Antibody Fv design against acyl-CoA dehydrogenase from Nocardioides

Target sequence (residues written without a prefix): MTALPSPHLLDTLGTAVDARLGADHPDRAFTIKLCAEAIGFSWILSRRMPDGHVGRRARTSAALLLELAFPEMRAGVRHQLSVACEIIATGAHVPLTD

Starting Fv (heavy chain H: and light chain L:, each numbered sequentially): VH: EVKLVESGGGLVAPGGSLKLSCAASGFTFSSYSMSWVRQTPEKRLEWVAYINNKGDTTYYPDTVKGRFTISRDNAKNTLYLQMSSLKSEDTAIYYCIRRQNNDRYWGQGTTLTVSS VL: DVLMTQTPLSLPVSLGDQASISCRSSQTLDFGFGLIFLEWYLQKPGQSPKLLIYRASNRLSGVPDRFSGSGSGTDFTLKISRVEAEDLGVYYCFQDDKAPFTFGGGTKLEIK

The predicted pose of the binder on its target:
């Protein structure tokens, strides 16, 4: 990915991360960065592999990066974040839940 | 309307202890992470404590780690900051803050003065 | 820890002037994708600080478009195109990129 994500996309991702971690969480910025990387990676691959799996690739990439970076984060939280990345990568609305 | 009201500030000798409170109303307190930020007499701002919505995750900068403890009582809608081993550089106005997304709600502040 | 250095400490202006406030971080806040976790606050006398700009360049809803934020890496700028009386006060930059989150020392915008 060579283009910057739209401000709307970054706000949506920030909202999803804040809902799961909290706005002042020490790892908030790094979590947002990792999720943005997973989404961007999926978009880049989808240009080469237009197979309709952009969402699933974003979720898989986010889950891997979050597990590597935050093994101590609760697995349910990592899962919720990876699902949020799937939804965002496909352009759908991300629910605000705990 | 969101309200945050700090209390418990005062004059304390160096090495002393004090517990600050922040009463929250106008929102579902247990759904939000909370922070404390202080402002020194020189008008410098310093983030000093974080606690998540459930109260099971906290964070402190090294300047206060081991001396300050943030806690919350979700049944009473109250945030706390327990301070010990106080130093003159802890003199400040202490604000409780609700931050979520791009929302920023600050209390009016309570003043701690650490002086011999 | 990321040290945030603001310049100038005091910025005297006439109403209608342009104003420019600089903030420098001791470490890069730029990760890519335009993800720069830097905020600008205004504190008016007798009030708590209010958020103006988030992620370096995004104006909070209700903030006038005469405010603009820019920068990357370690160098960040807040500009006010035409200063109004309501803009007077102390401006702070704040990084929430790397804990512990830290504020700049403040810049007082005041009348000449």
């Amino acid at each position: 990915m060579t283009a910057l994500p739209s401000p709307h996309l970054l706000d949506t991702l920030g909202t999803a991360v804040d809902a799961r971690l909290g706005a002042d969480h020490p790892d908030r910025a790094f979590t947002i960065k990792l999720c943005a990387e997973a989404i961007g990676f999926s978009w880049i691959l989808s240009r080469r592999m237009p197979d309709g799996h952009v969402g699933r690739r974003a979720r898989t990439s986010a889950a891997l990066l979050l597990e590597l970076a935050f093994p101590e984060m609760r697995a349910g939280v990592r899962h919720q974040l990876s699902v949020a990345c799937e939804i965002i990568a496909t352009g759908a609305h991300v629910p605000l839940t705990d | 309307e969101v309200k945050l009201v700090e209390s418990g500030g005062g004059l304390v000798a160096p090495g002393g202890s004090l517990k600050l409170s922040c009463a929250a109303s106008g929102f579902t307190f247990s759904s939000y992470s909370m922070s404390w930020v202080r402002q020194t007499p020189e008008k410098r701002l310093e983030w000093v404590a974080y606690i998540n919505n459930k109260g099971d995750t906290t964070y402190y900068p090294d300047t206060v780690k081991g001396r300050f403890t943030i806690s919350r009582d979700n049944a009473k809608n109250t945030l706390y900051l327990q301070m010990s081993s106080l130093k003159s550089e802890d003199t400040a106005i202490y604000y409780c803050i609700r931050r979520q997304n791009n929302d920023r709600y600050w209390g009016q502040g309570t003043t701690l003065t650490v002086s011999s | 820890d990321v040290l945030m250095t603001q310049t100038p400490l005091s910025l005297p202006v006439s109403l209608g002037d342009q104003a420019s406030i600089s903030c420098r971080s001791s470490q890069t806040l730029d990760f890519g994708f335009g993800l720069i976790f830097l905020e600008w606050y205004l504190q008016k006398p007798g009030q708590s600080p209010k958020l103006l700009i988030y992620r370096a360049s995004n104006r909070l809803s209700g903030v006038p478009d005469r405010f603009s934020g820019s920068g990357s890496g370690t160098d960040f700028t807040l500009k006010i195109s035409r200063v109004e009386a309501e803009d007077l006060g102390v401006y702070y930059c704040f990084q929430d990129d790397k804990a512990p989150f830290t504020f700049g020392g403040g810049t007082k915008l005041e009348i000449k």

All structures here are models, and the effects on binding are estimates drawn from them, with no experimental testing.

The first candidate changes S to D at position H:35, Y to E at position H:50 and F to A at position L:33. In a word, its predicted binding is worse than that of the baseline, here the starting design. It has no reliable pose, so only the old contacts offer clues. H:S35 hydrogen-bonds to D24, while H:Y50 lies against D24, H25 and P26 and hydrogen-bonds to the L21 backbone. Placing acids beside the acidic D24 plausibly causes repulsion. Alanine also removes the L:F33 ring, which rests on M1, A36, E37 and G40.

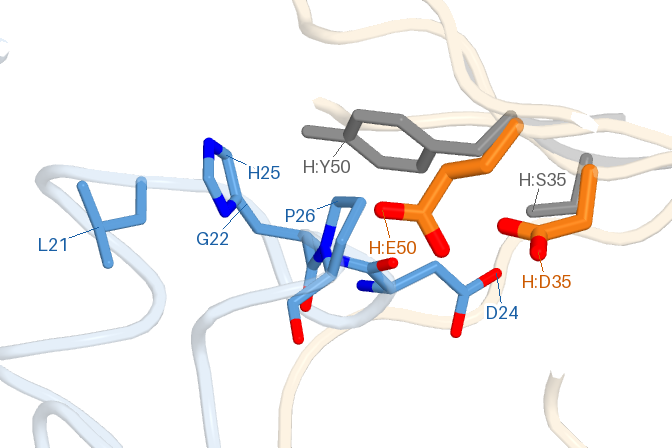
H:Y50E and H:S35D near L21, D24, H25 and P26, with old side chains gray, new ones orange and target residues blue. Dashes in these pictures mark polar contacts in a single prediction; the text follows the consensus of the predictions, so the two can differ.

The next candidate changes Y to K at position H:50 and Y to W at position H:59. The predicted effect on binding, judged against the baseline, is a reduction, and the pose is uncertain. Both tyrosines touch P26, and aromatic faces generally pair well with proline. Tryptophan keeps such a face whereas lysine does not, making H:50 the likelier problem.

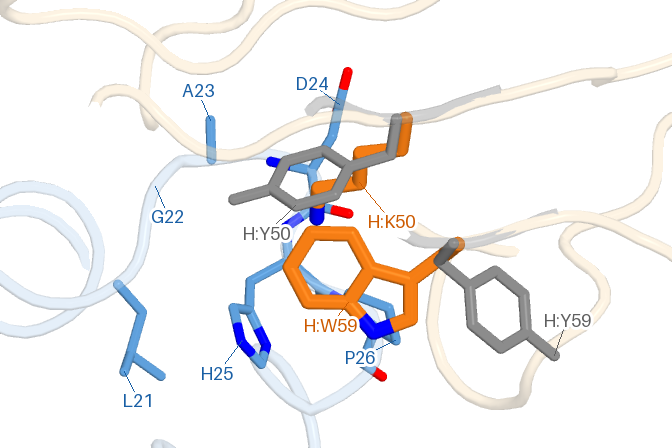
H:Y50K and H:Y59W beside the target stretch from L21 to P26.

Another candidate changes G to F at position L:32 and F to I at position L:33, both in CDR-L1. Its predicted affinity comes out far ahead of the baseline. The glycine makes no lasting contact, but L:F32 sits against F30, K33, L34 and E37 on a target helix. The smaller L:I33 touches only K33, and the L:F31 backbone gains a hydrogen bond to K33, while L:F101 loses touch with P26. Shifting the ring along the loop seems to cover a more hydrophobic patch, though neither mutation is tested alone. Both enter the baseline.

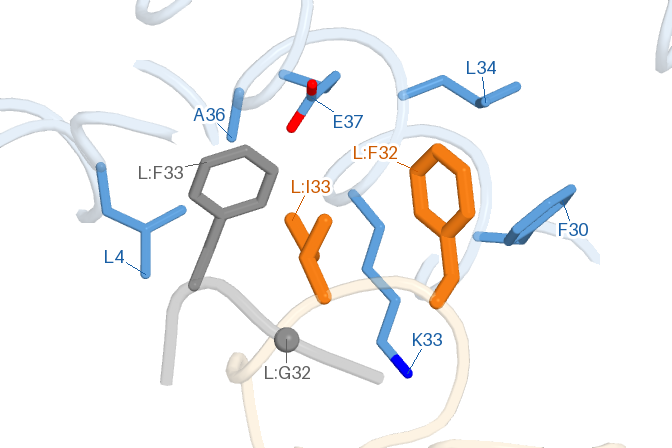
L:G32F and L:F33I with F30, K33, L34, A36 and E37.

Next come R to P at position L:55 and D to E at position L:97. The prediction, put briefly, is much worse, with no dependable pose. In the baseline, L:R55 forms a salt bridge with D11, leans on L10 and hydrogen-bonds to the P7 backbone. Proline has neither the charge nor the reach for this. Glutamate retains the charge that L:D97 offers K33, but its extra length may misalign that salt bridge.

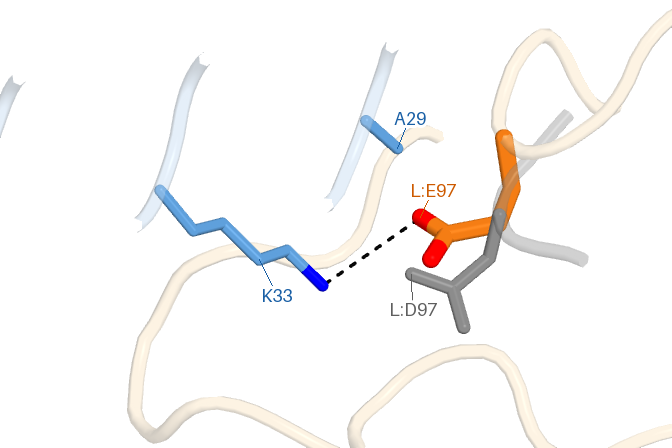
L:D97E near A29 and K33.

The following candidate changes S to E at position H:33 and L to F at position L:29. Its modeled effect on binding is a large reduction from the baseline, and its placement is unresolved. H:S33 fits against G22 and hydrogen-bonds to the A23 backbone, where a long acid may be crowded and too near D24. L:L29 bonds to K33 through its backbone, which a bulkier side chain could displace.

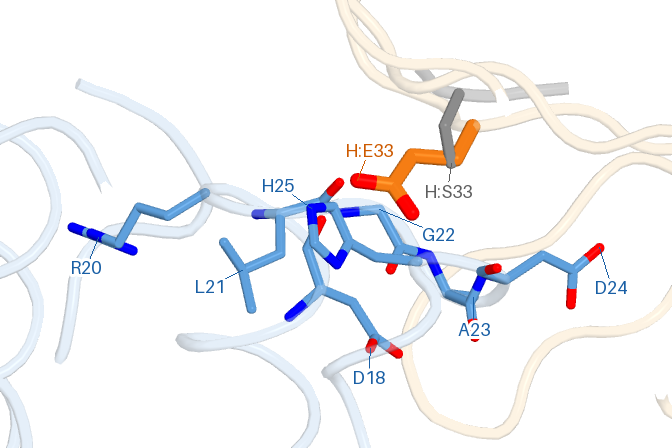
H:S33E near G22, A23 and D24.

A further candidate changes D to S at position H:56 and Y to F at position H:59. Its expected affinity falls far behind the baseline, with no trustworthy pose. The contacts do not explain this well. H:D56 has no stable partner in this baseline, although it pairs with R74 in the starting design, and phenylalanine keeps the ring that meets P26.

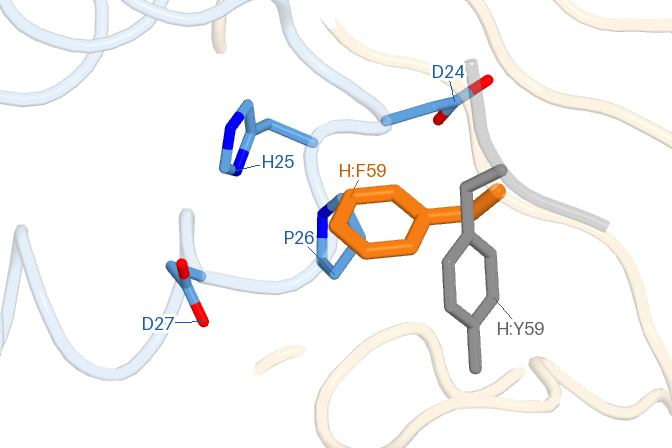
H:Y59F near H25, P26 and D27.

The next combination is Y to K at position H:50, Y to W at position H:59 and L to V at position L:35. In short, predicted binding is much worse, and the model settles on no pose. The heavy-chain pair again gives up the H:Y50 ring over D24, H25 and P26. Valine also shortens L:L35, which contacts L10 and K33, but its share in the outcome cannot be separated.

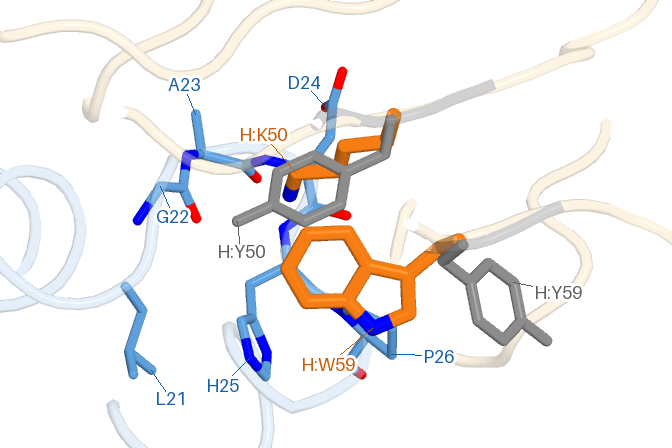
H:Y50K and H:Y59W near D24, H25 and P26.

Another candidate combines Y to W at position H:59, D to N at position H:103 and L to V at position L:35. The computed effect on binding is a large improvement over the baseline. H:W59 stays on P26. L:V35 keeps L10 and K33, adds P5 and makes a backbone hydrogen bond to K33. Residue H:103 has no persistent target contact before or after, yet CDR-H3 changes its grip: H:R104 gains a salt bridge with D24, and H:R99 now touches A23 and R28. The H:S35 bond to D24 disappears, as do the contacts of H:Q100 and H:N101 with D18.

Removing a negative charge may free the neighboring arginine to engage D24, but no mutation is isolated. Since H:W59 and L:V35 are accommodated here, H:K50 looks the likelier culprit in the previous candidate. All three mutations join the baseline.

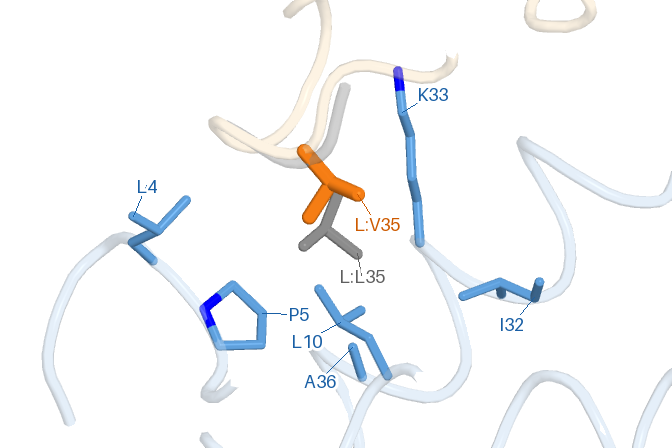
L:L35V with P5, L10 and K33.

The next candidate changes N to H at position H:102 and G to M at position L:34. Its predicted affinity ends up well behind the baseline. Histidine keeps the hydrogen bond to D11 and lies more closely against it, methionine contacts L4, which glycine only grazes, and L:I33 picks up E37. However, L:L29 loses its backbone bond to K33, L:F31 leaves F30 and H:R99 leaves R28. The glycine may permit a CDR-L1 shape worth more than the added contacts.

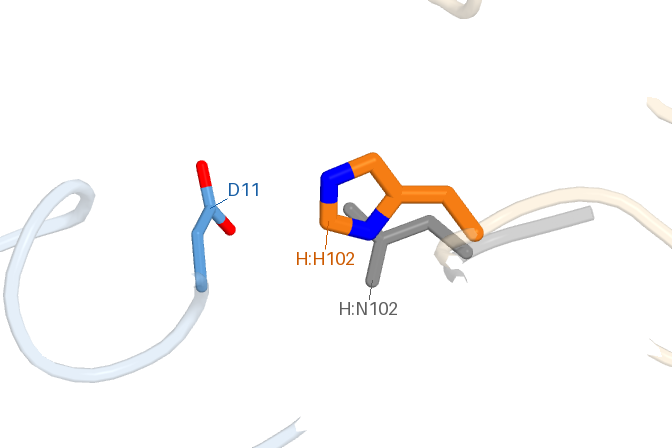
H:N102H beside D11.

Next are F to N at position L:31 and D to E at position L:97. The forecast for binding is, simply put, much worse, and the pose is indeterminate. L:F31 rests on F30 and bonds to K33 through its backbone, and a small amide is a poor substitute for that aromatic contact. L:E97 may again strain the salt bridge with K33, though it never appears alone.

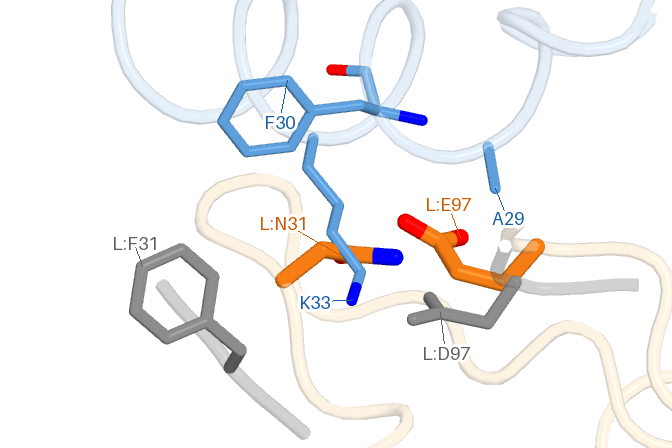
L:F31N and L:D97E near A29, F30 and K33.

A candidate in CDR-L3 changes D to P at position L:96 and A to V at position L:99. The expected effect on binding is a steep drop from the baseline. Proline removes an acid that sits near the like-charged D24 and itself only brushes A29, while valine remains on P26. The losses appear in CDR-L1, where L:F31 drops its bond to K33 and L:F32 leaves F30 and K33. A stiffer or bulkier CDR-L3 may shift the neighboring loop.

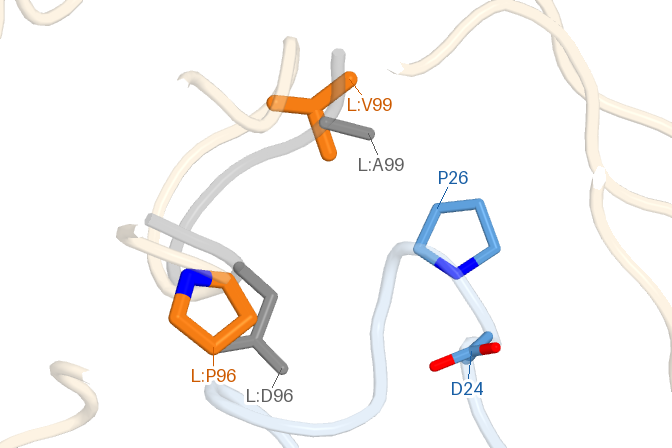
L:D96P and L:A99V near D24 and P26.

The following candidate changes N to D at position H:102, F to N at position L:32 and F to W at position L:101. Its modeled affinity trails the baseline by a wide margin, with no credible pose. Each mutation has a possible cost. Aspartate puts a negative charge where H:N102 hydrogen-bonds to D11, asparagine removes the ring covering F30 and L34, and tryptophan may be too large for the place L:F101 fills against D24 and P26.

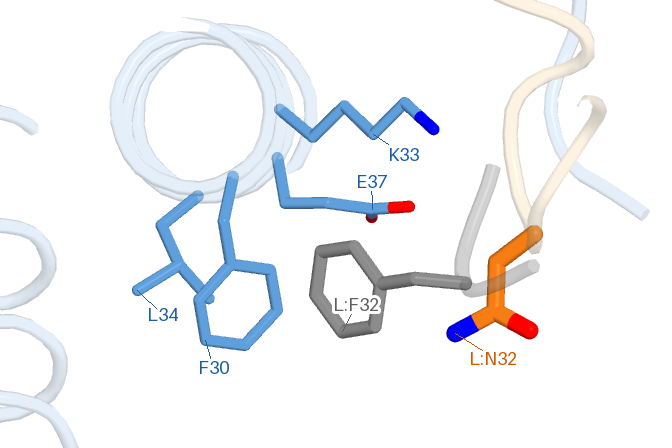
L:F32N near F30, K33, L34 and E37.

Another changes S to A at position H:33, F to L at position L:31 and F to I at position L:101. Summed up, its predicted binding is much worse than the baseline's. H:A33 still touches A23 but lacks the hydroxyl to bond to its backbone. L:L31 and L:I101 only skim K33 and D24 respectively, giving up the ring contacts with F30 and P26. The backbone bonds of L:29 and L:31 to K33 also go. Hydrophobicity alone seems insufficient to replace these rings.

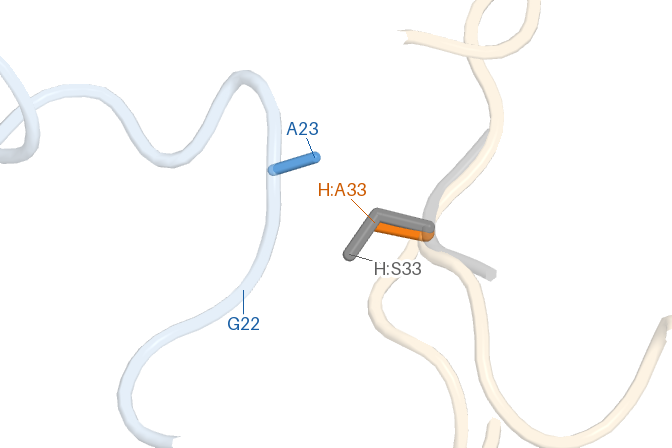
H:S33A beside G22 and A23.

The next candidate changes F to W at position L:32 and F to Q at position L:37. The predicted effect is a large reduction in binding from the baseline, and no pose is convincing. L:F37 covers A29, I32 and K33, a largely nonpolar surface that glutamine probably suits poorly. Tryptophan keeps L:32 aromatic but may overfill its site.

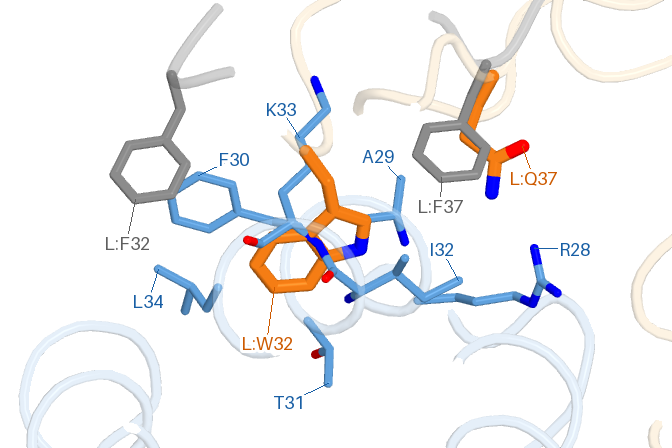
L:F32W and L:F37Q along the target stretch from R28 to L34.

A further candidate changes F to G at position L:32 and G to K at position L:34. Its computed affinity comes out behind the baseline. Glycine abandons the patch of F30, K33, L34 and E37. Lysine reaches L4 and L:I33 gains E37, but L:F31 leaves F30, and both L:L29 and L:F31 lose their backbone bonds to K33. The resemblance to the methionine candidate suggests that a side chain at L:34 disturbs the loop.

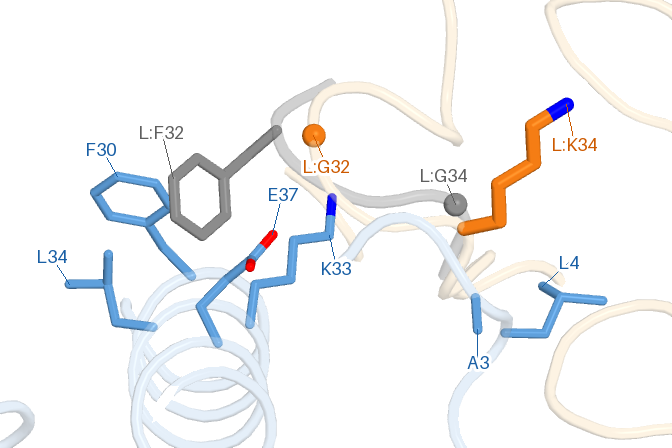
L:F32G and L:G34K with L4, F30, K33, L34 and E37.

The best design overall carries H:Y59W, H:D103N, L:G32F, L:F33I and L:L35V. It is predicted to bind far better than the starting Fv, and its interface is modeled with confidence.

Final sequence: VH: EVKLVESGGGLVAPGGSLKLSCAASGFTFSSYSMSWVRQTPEKRLEWVAYINNKGDTTWYPDTVKGRFTISRDNAKNTLYLQMSSLKSEDTAIYYCIRRQNNNRYWGQGTTLTVSS VL: DVLMTQTPLSLPVSLGDQASISCRSSQTLDFFIGVIFLEWYLQKPGQSPKLLIYRASNRLSGVPDRFSGSGSGTDFTLKISRVEAEDLGVYYCFQDDKAPFTFGGGTKLEIK

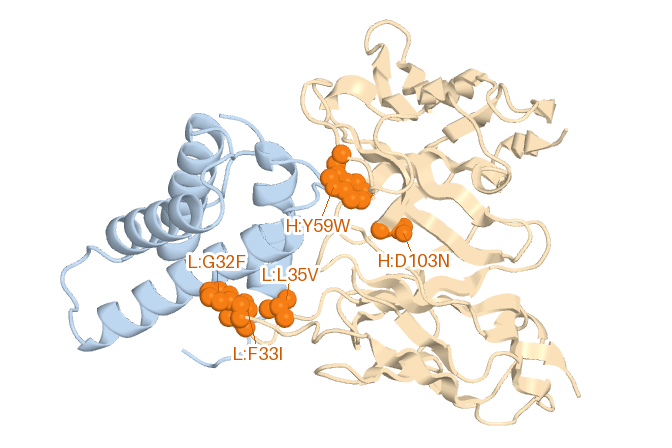
The final complex, with the target pale blue, the binder pale orange and side chains that differ from the start as orange spheres.

The predictions favor a binder that holds the helix around K33 with CDR-L1: phenylalanines at L:31, L:32 and L:37, compact aliphatic residues at L:33 and L:35, glycine at L:34 and backbone hydrogen bonds to K33, supported by the acid of L:D97. On the loop from A23 to P26, they favor aromatic rings at H:50, H:59 and L:101, a small hydroxyl at H:33, and arginines at H:99 and H:104 facing D24, with H:103 neutral. D11 is matched by L:R55 and a neutral hydrogen-bonding residue at H:102, and R74 by H:D56.

Because mutations always come in groups, the cautions are inferences. The models argue against new acids near D24 or D11, polar or aliphatic replacements for these rings, prolines at L:55 or L:96, and extra contacts gained at the expense of the CDR-L1 hold on F30 and K33.